# Reading a nanobody interface, mutation by mutation

Our starting design is a nanobody that sits against strands and loops of a single-stranded DNA-binding protein from Acidimicrobiales.

The target: MNVVMLVGEVTDRPFRPGNGARTVVKIKTKGAGGTPDHFEFDAFGQPGEFGARLFVGDVIAITGRLEDRTYTEGGEQVTELRIVAQFIELVTRAGDRAGRHGSQGGGDRTEPVHHDAD

The starting nanobody: QVQLQESGGGLVMTGGSLRLSCAVSGRTDSLYAVAWFRQAPGKEREFVSGMYLRRGSTYSADSVKDRFTISRDKTKNTVYLQMNSLKPEDTAVYYCAASGVSLGGGISDPGYYQYWGQGTQVTVSS

The predicted pose of the binder on its target:
């Protein structure tokens, strides 16, 4: 079994390096002692398109898997573990959390923003 | 949440030298690479020189590799571009760029870079 499940807050604007199909999303989760843990994950296809529309401060839930990736960087091979999202759910939009005053965060309010990572 | 600010541009005579600085602030611990790009009027943005921050490996475009050197001061969070033997064809706006992602791009691909400064003008006169 190879499953990763995370709930976290988007920390940086999602990014598609190069002209590739990979969307990279960075999140923070609650960590010990109030210091957050930071993770990044890749998303492709429909989850990739959904991930690209996320905003900083959005709280999301992901289900995915770990993948062992080897690539060349500066003439040297590098191997790292990547989290690959198969399913992404928007839990709370930035600015919509309970207890806020004033204007809500910008963005489209016409439809739910929820896509699978499959 | 990374900010880049270039400085050190200006007017210089052919054969002269300049050193550009790129001050990096914000969550700098998440950065993977920094590079300099340039864009002359009417031309596409082109790669000049870049550095992978973990290993310190550097790469420069063939047109500048004998004249330009990228370096870093970790204590000041500043990346430099030392430009020697300047030519009129080096006239351009020079941009600092940083990537916060591993994997998926060459250091010379502008699409690899997530964060960009506003640029500094370098003008080389005859």
């Amino acid at each position: 079994m190879n499953v990763v499940m995370l709930v976290g807050e988007v920390t940086d604007r999602p990014f598609r390096p190069g002209n590739g199909a990979r969307t990279v999303v960075k999140i923070k989760t609650k960590g010990a002692g109030g210091t957050p843990d930071h993770f990044e994950f890749d998303a492709f296809g429909q989850p990739g398109e959904f991930g690209a529309r996320l905003f900083v401060g959005d709280v999301i839930a992901i289900t995915g898997r770990l993948e062992d990736r080897t690539y060349t960087e500066g003439g040297e091979q590098v191997t790292e573990l990547r989290i690959v999202a198969q399913f992404i759910e928007l839990v709370t939009r930035a600015g919509d959390r309970a207890g806020r005053h004033g204007s809500q965060g910008g963005g489209d309010r016409t439809e739910p923003v929820h896509h699978d990572a499959d | 949440q990374v900010q880049l600010q270039e400085s050190g541009g200006g007017l210089v005579m052919t054969g002269g030298s300049l050193r550009l600085s790129c001050a990096v602030s914000g969550r700098t611990d998440s950065l993977y690479a920094v590079a300099w790009f340039r864009q002359a009027p009417g031309k596409e943005r082109e790669f000049v020189s870049g550095m992978y921050l973990r290993r310190g490996s550097t790469y420069s475009a063939d047109s500048v590799k004998d004249r330009f050197t990228i370096s870093r001061d970790k204590t000041k969070n500043t990346v430099y571009l030392q430009m020697n033997s300047l030519k009129p064809e080096d006239t351009a706006v020079y941009y600092c760029a940083a990537s916060g992602v591993s994997l998926g791009g060459g250091i010379s691909d502008p699409g690899y870079y997530q964060y960009w400064g506003q640029g500094t003008q370098v003008t080389v006169s005859s």

Numbering runs sequentially along each chain, without an antibody scheme. The binder's CDR3 lies across target F15, P17 and V24 and hydrogen-bonds to nearby residues. CDR2 meets the target's acidic E73 and E76, while CDR1 rests on its H38.

Every structure here is modeled, so read every binding outcome as a prediction, not a measurement. Each variant is built on the best design so far, the incumbent.

## Y115L

Binder Y115, in CDR3, hydrogen-bonds to target D12. If you tried leucine here, what would you anticipate for binding?

A predicted decline. The variant has no reliable pose, perhaps because leucine lacks a hydroxyl to offer the aspartate.

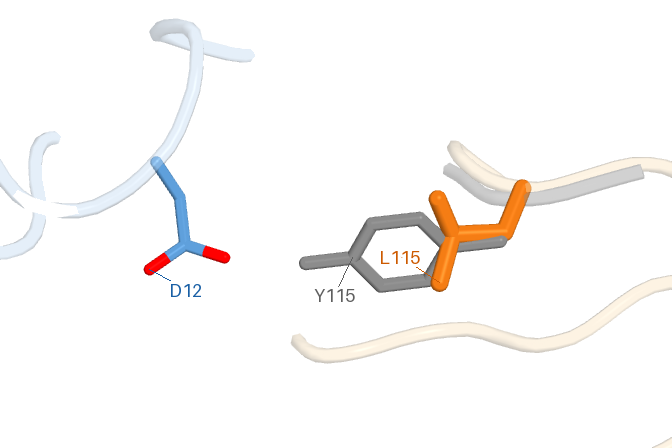
Y115L overlaid on the earlier pose near target D12, with the old side chain gray, the new one orange and target residues blue. Each close-up shows one of several predicted models, with close polar atoms joined by dashes; the text counts only contacts that most of the models share.

## S30E/L103S

Binder S30, in CDR1, grazes target K26, while L103 in CDR3 has no lasting contact. Judge S30E/L103S: does binding drop?

Yes, it is predicted to drop. The model cannot place this variant confidently, and the sparse original contacts do not explain why.

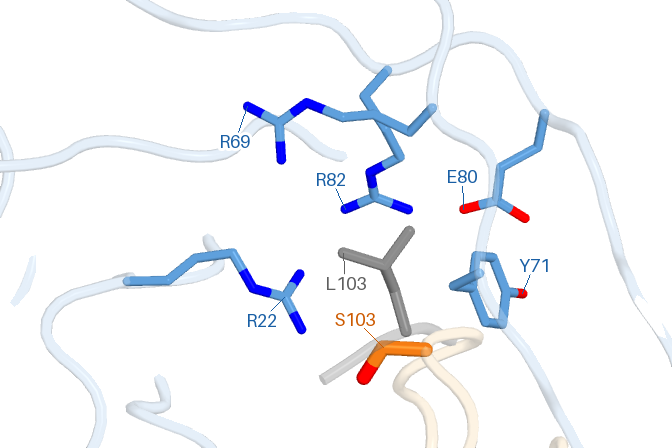
L103S overlaid on the earlier pose, near target R22, Y71 and E80.

## S102G/Y112D

In CDR3, S102 hydrogen-bonds to target E80 and, through its backbone, to R22. Binder Y112 brushes target F15 and G18. Which direction does affinity move with S102G/Y112D?

Downward, by prediction, and no convincing pose emerges. Glycine may loosen the loop, or aspartate may sit poorly beside nonpolar F15.

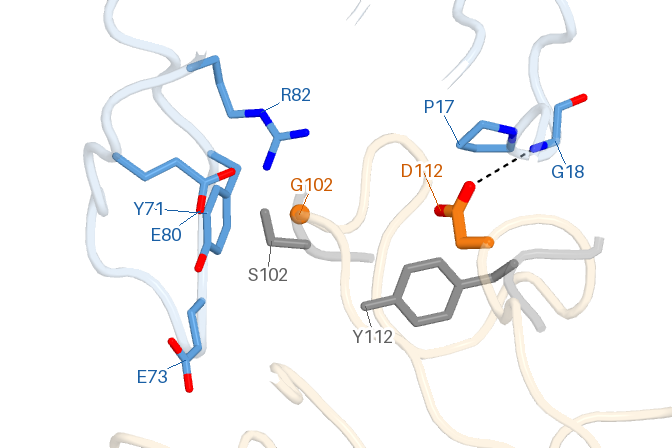
S102G/Y112D, with target P17, G18, Y71 and E80.

## R55P/V101I

R55 in CDR2 forms salt bridges with target E73 and E76, and V101 in CDR3 nestles against target F15, P17 and V24. Is R55P/V101I an upgrade or a downgrade?

A predicted downgrade, with the docking left uncertain. Proline removes a well-matched charge and isoleucine may crowd the valine's niche; either could be responsible.

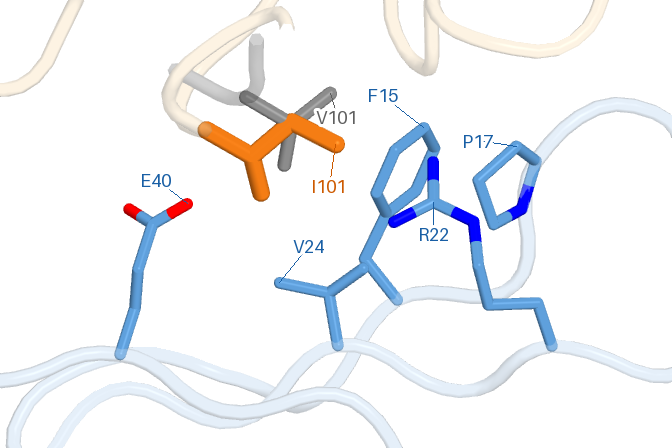
V101I, with target F15, P17 and V24.

## Y52L/S102P

Y52 in CDR2 leans on target E73, and binder S102 bonds to target R22 and E80. Does Y52L/S102P make a better or a worse binder?

A worse one, the model predicts, and it finds no trustworthy pose. Losing the aromatic ring or the serine hydroxyl may matter in this setting. The starting design remains the incumbent.

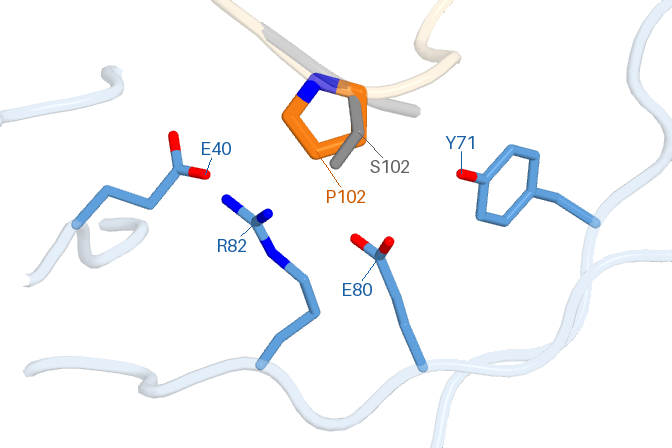
S102P overlaid on the earlier pose, near target E40, Y71 and E80.

## G111S/Q114E

In CDR3, G111 shares a backbone-to-backbone hydrogen bond with target G18, and Q114 lies against target F15. Could G111S/Q114E weaken the interaction?

Unlikely; it is predicted to strengthen it, and this variant becomes the incumbent. S111 keeps the backbone bond and adds packing on G18. E114 stays against F15 and forms a salt bridge with target K26. Both plausibly help by adding to an existing contact.

Elsewhere, binder Y32 and Y115 gain hydrogen bonds to target E80 and K26, respectively. Binder Y59 lets go of target G74, and binder G100 loses its backbone bond to K26.

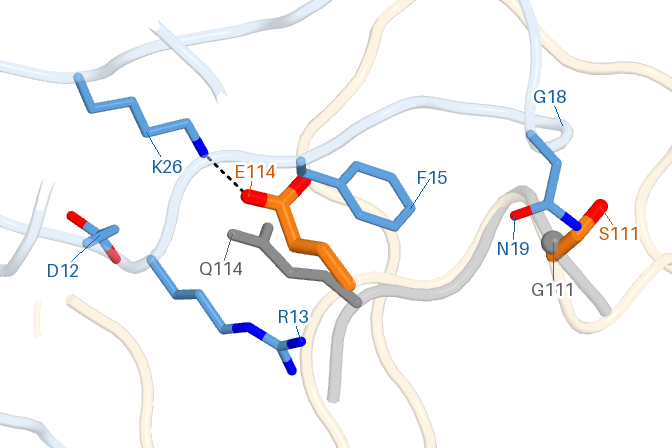
G111S/Q114E, with target F15, G18 and K26.

## L103N/Y115I

Binder L103 still lacks a steady partner, while Y115 now hydrogen-bonds to both target D12 and K26. What would you expect from L103N/Y115I?

A large predicted decline, with no dependable pose. Both variants that make position 115 aliphatic fare worse, which points to the tyrosine's hydrogen bonds, though L103N may contribute.

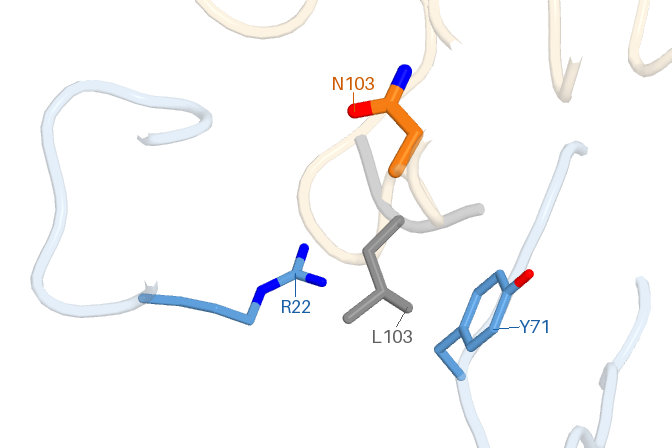
L103N, with target R22 and Y71.

## S102F/S111G

In the incumbent, S102 rests on target Y71, and S111 both bonds to and packs against target G18. Consider S102F/S111G: does binding fall?

Yes, predicted binding falls. F102 contacts target Y71 and R82 and makes a backbone bond to R22. Binder R55 regains its salt bridge to target E73, and G100 its bond to target K26. G111 keeps the G18 bond but loses the packing, a possible cost that this pair alone cannot isolate.

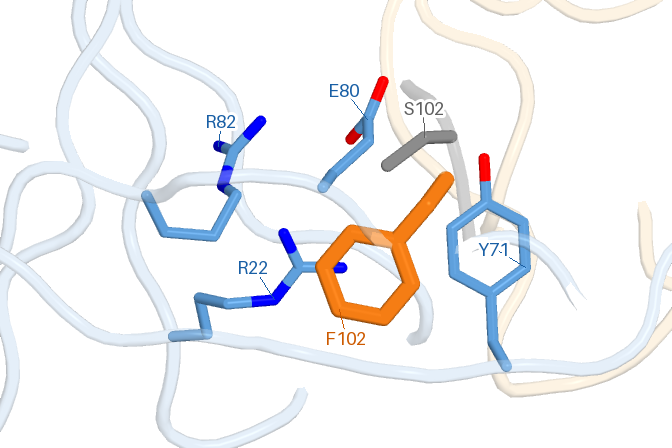
S102F, with target R22, Y71 and R82.

## S111V

Binder S111 holds target G18 by a backbone bond and by packing. Which way does affinity move with valine there?

Nowhere much, by prediction, so the incumbent stays. V111 gives up the bond but presses on target P17 and G18, and the pose shifts. Binder R27 moves from target H38 to D12, which binder Q1 releases, and binder Y32 switches from target E80 to E40. Gains and losses seem to cancel.

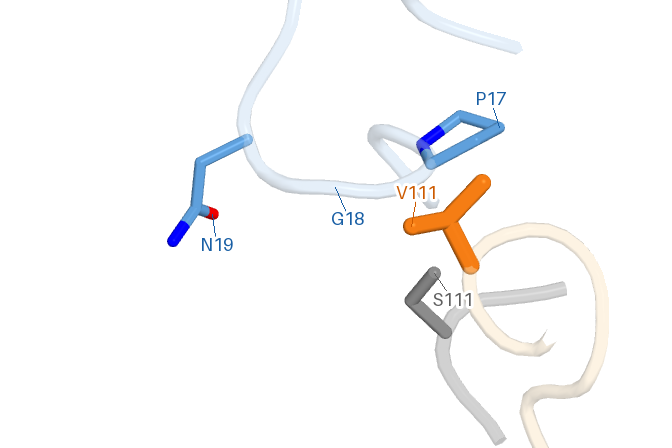
S111V, with target P17, G18 and N19.

## S102F

Now binder S102, lying against target Y71, changes alone. Is S102F an upgrade or a downgrade?

Neither; it is a predicted sideways move and is not kept. Phenylalanine simply takes over the Y71 contact. This suggests that the decline with S102F/S111G comes from the glycine, perhaps through lost packing or added flexibility.

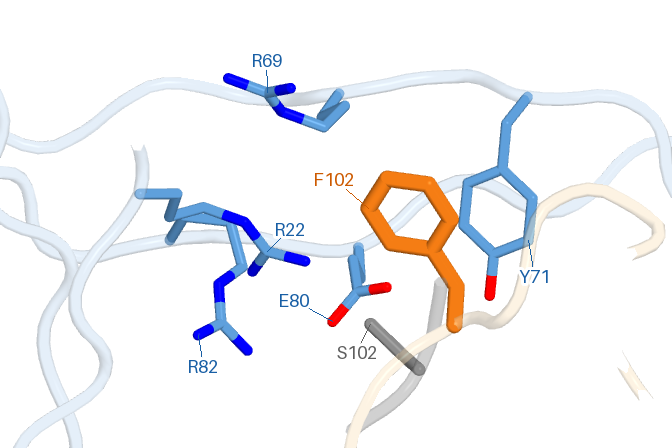
S102F, with target R22, Y71, E80 and R82.

## Y113F/E114R

Y113 in CDR3 only skims target F15, while binder E114 packs there and pairs with target K26. Would you call Y113F/E114R a better or a worse binder?

Neither; predicted binding stays comparable, and the incumbent stands. F113 remains marginal. R114 loses the salt bridge but keeps F15, packs on target R13 despite their like charges, and hydrogen-bonds to the backbone of target R13 and P14. The pose shifts, bringing binder R27 to target T11 and D12. These new contacts may make up for the lost charge pair.

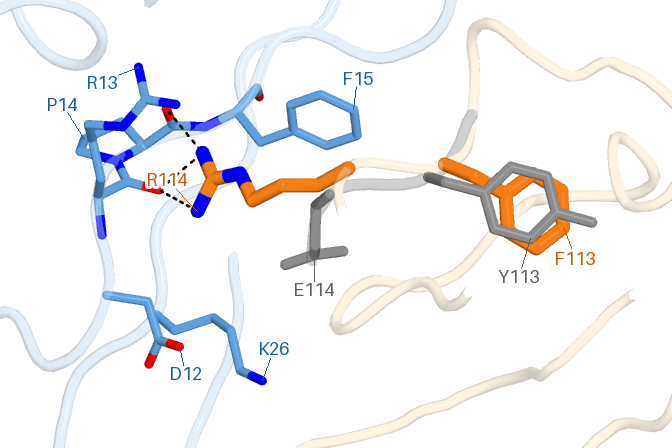
Y113F/E114R, with target R13, P14, F15 and K26.

## Y32K/S102P

Y32 in CDR1 hydrogen-bonds to target E80, and binder S102 sits on target Y71. Could Y32K/S102P weaken the interaction?

Unlikely; the model expects it to strengthen, and both mutations enter the incumbent. K32 forms a salt bridge with E80. P102 keeps Y71 and makes a backbone bond to target R22, while binder R54 settles on target V78.

The charge pair may help, and proline may steady the loop. Since S102P also appears in the poorer Y52L/S102P variant, we cannot credit proline by itself.

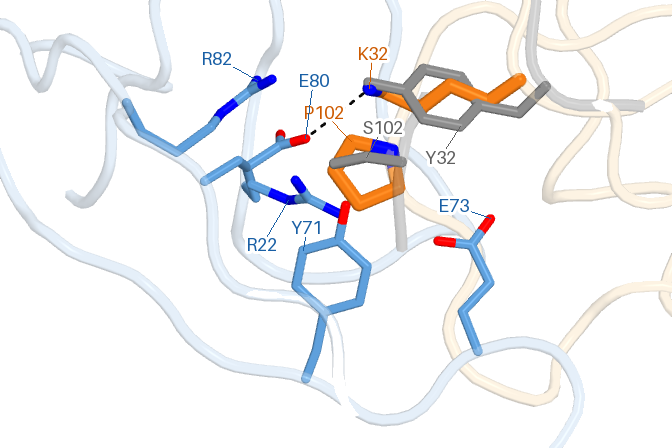
Y32K/S102P, with target R22, Y71 and E80.

## E114Q

Binder E114 still touches target F15 and pairs with K26. If you restored the original glutamine, what would you anticipate?

A steep predicted decline, with no well-defined pose. Glutamine is similar in size but neutral, so the salt bridge probably matters greatly in this arrangement. Arginine's earlier tolerance may reflect the substitute contacts it finds in a shifted pose.

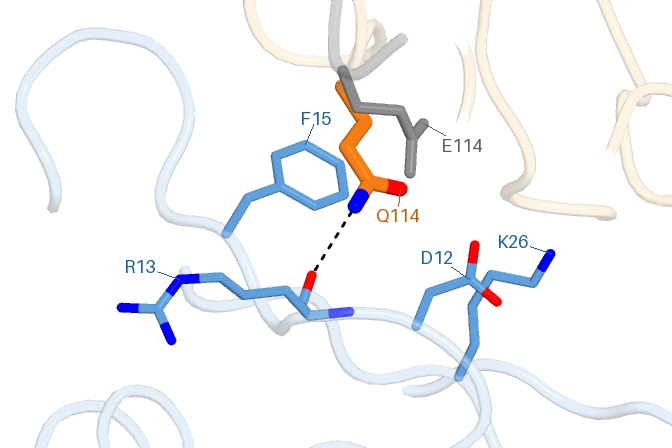
E114Q, with target D12, R13, F15 and K26.

## R27H/Y52Q

R27 in CDR1 lies against target H38, and Y52 in CDR2 now covers target E73 and G74. Judge R27H/Y52Q: does binding drop?

Yes, computed binding drops. H27 finds no stable partner, and Q52 retains only E73. Binder R55 also loses its packing on target E76, and P102 its bond to target R22. The smaller side chains may cover the surface less well, though we cannot divide the blame.

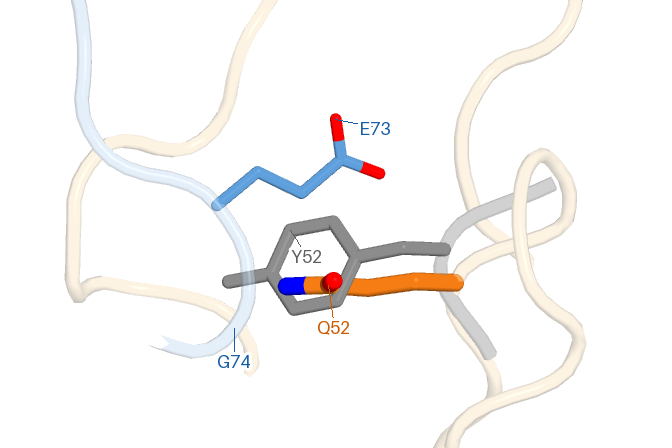
Y52Q, with target E73 and G74.

## G100S

G100 in CDR3 makes only glancing contact with target K26 and E40. Which direction does affinity move with G100S?

Upward, by prediction, and the mutation is kept. S100 hydrogen-bonds to K26, which apparently outweighs the loss of binder P102's backbone bond to target R22. A small polar side chain seems well suited to the space beside this lysine.

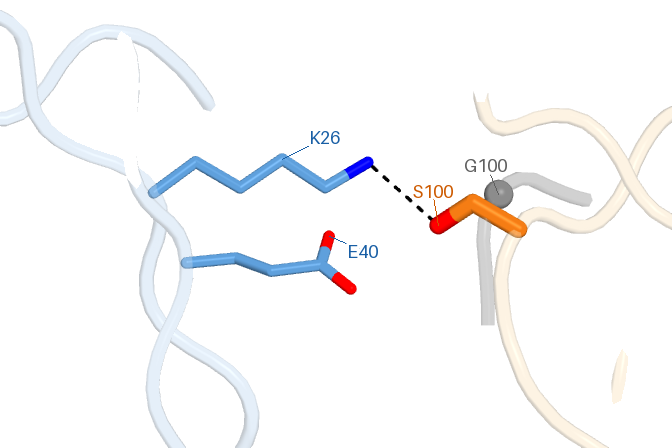
G100S, with target K26 and E40.

## Y32K/G100S/S102P/G111S/Q114E: what this target wants

The best design overall carries these mutations together. Its predicted binding is far better than the starting design's, with moderate confidence in the modeled interface.

Its sequence: QVQLQESGGGLVMTGGSLRLSCAVSGRTDSLKAVAWFRQAPGKEREFVSGMYLRRGSTYSADSVKDRFTISRDKTKNTVYLQMNSLKPEDTAVYYCAASSVPLGGGISDPSYYEYWGQGTQVTVSS

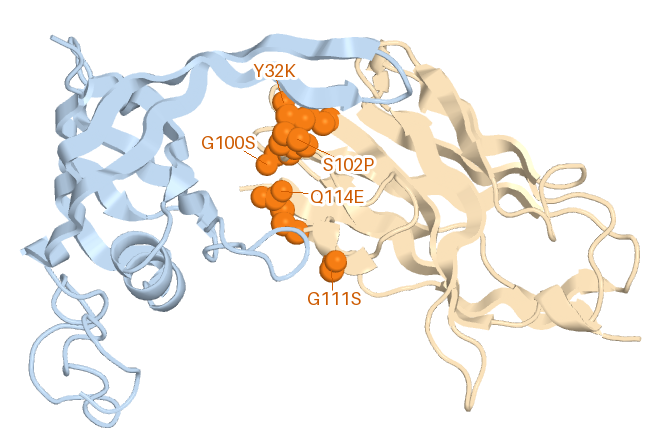
The whole final complex, with the target pale blue, the binder pale orange and side chains that differ from the start as orange spheres.

The predictions favor polar partners around target K26: serine at binder position 100, glutamate at 114, and tyrosine at 115, which also reaches target D12. They favor positive charge opposite the target's acidic strands, with binder K32 facing E80 and binder R54 and R55 facing E76.

For packing, they favor keeping binder V101 on target F15, P17 and V24, binder Y52 on target E73 and G74, and binder R27 on target H38. Binder Y112 and a small side chain at 111, serine or valine, cover the target's P17–G18 loop. Position 102, against target Y71, can accommodate serine, phenylalanine or proline, depending on context.

The predictions argue most clearly against an aliphatic residue at 115 or glutamine at 114, and probably against glycine at 111. Replacing binder R27, Y52, R55, V101 or Y112 also looks risky, though that evidence comes only from paired mutations.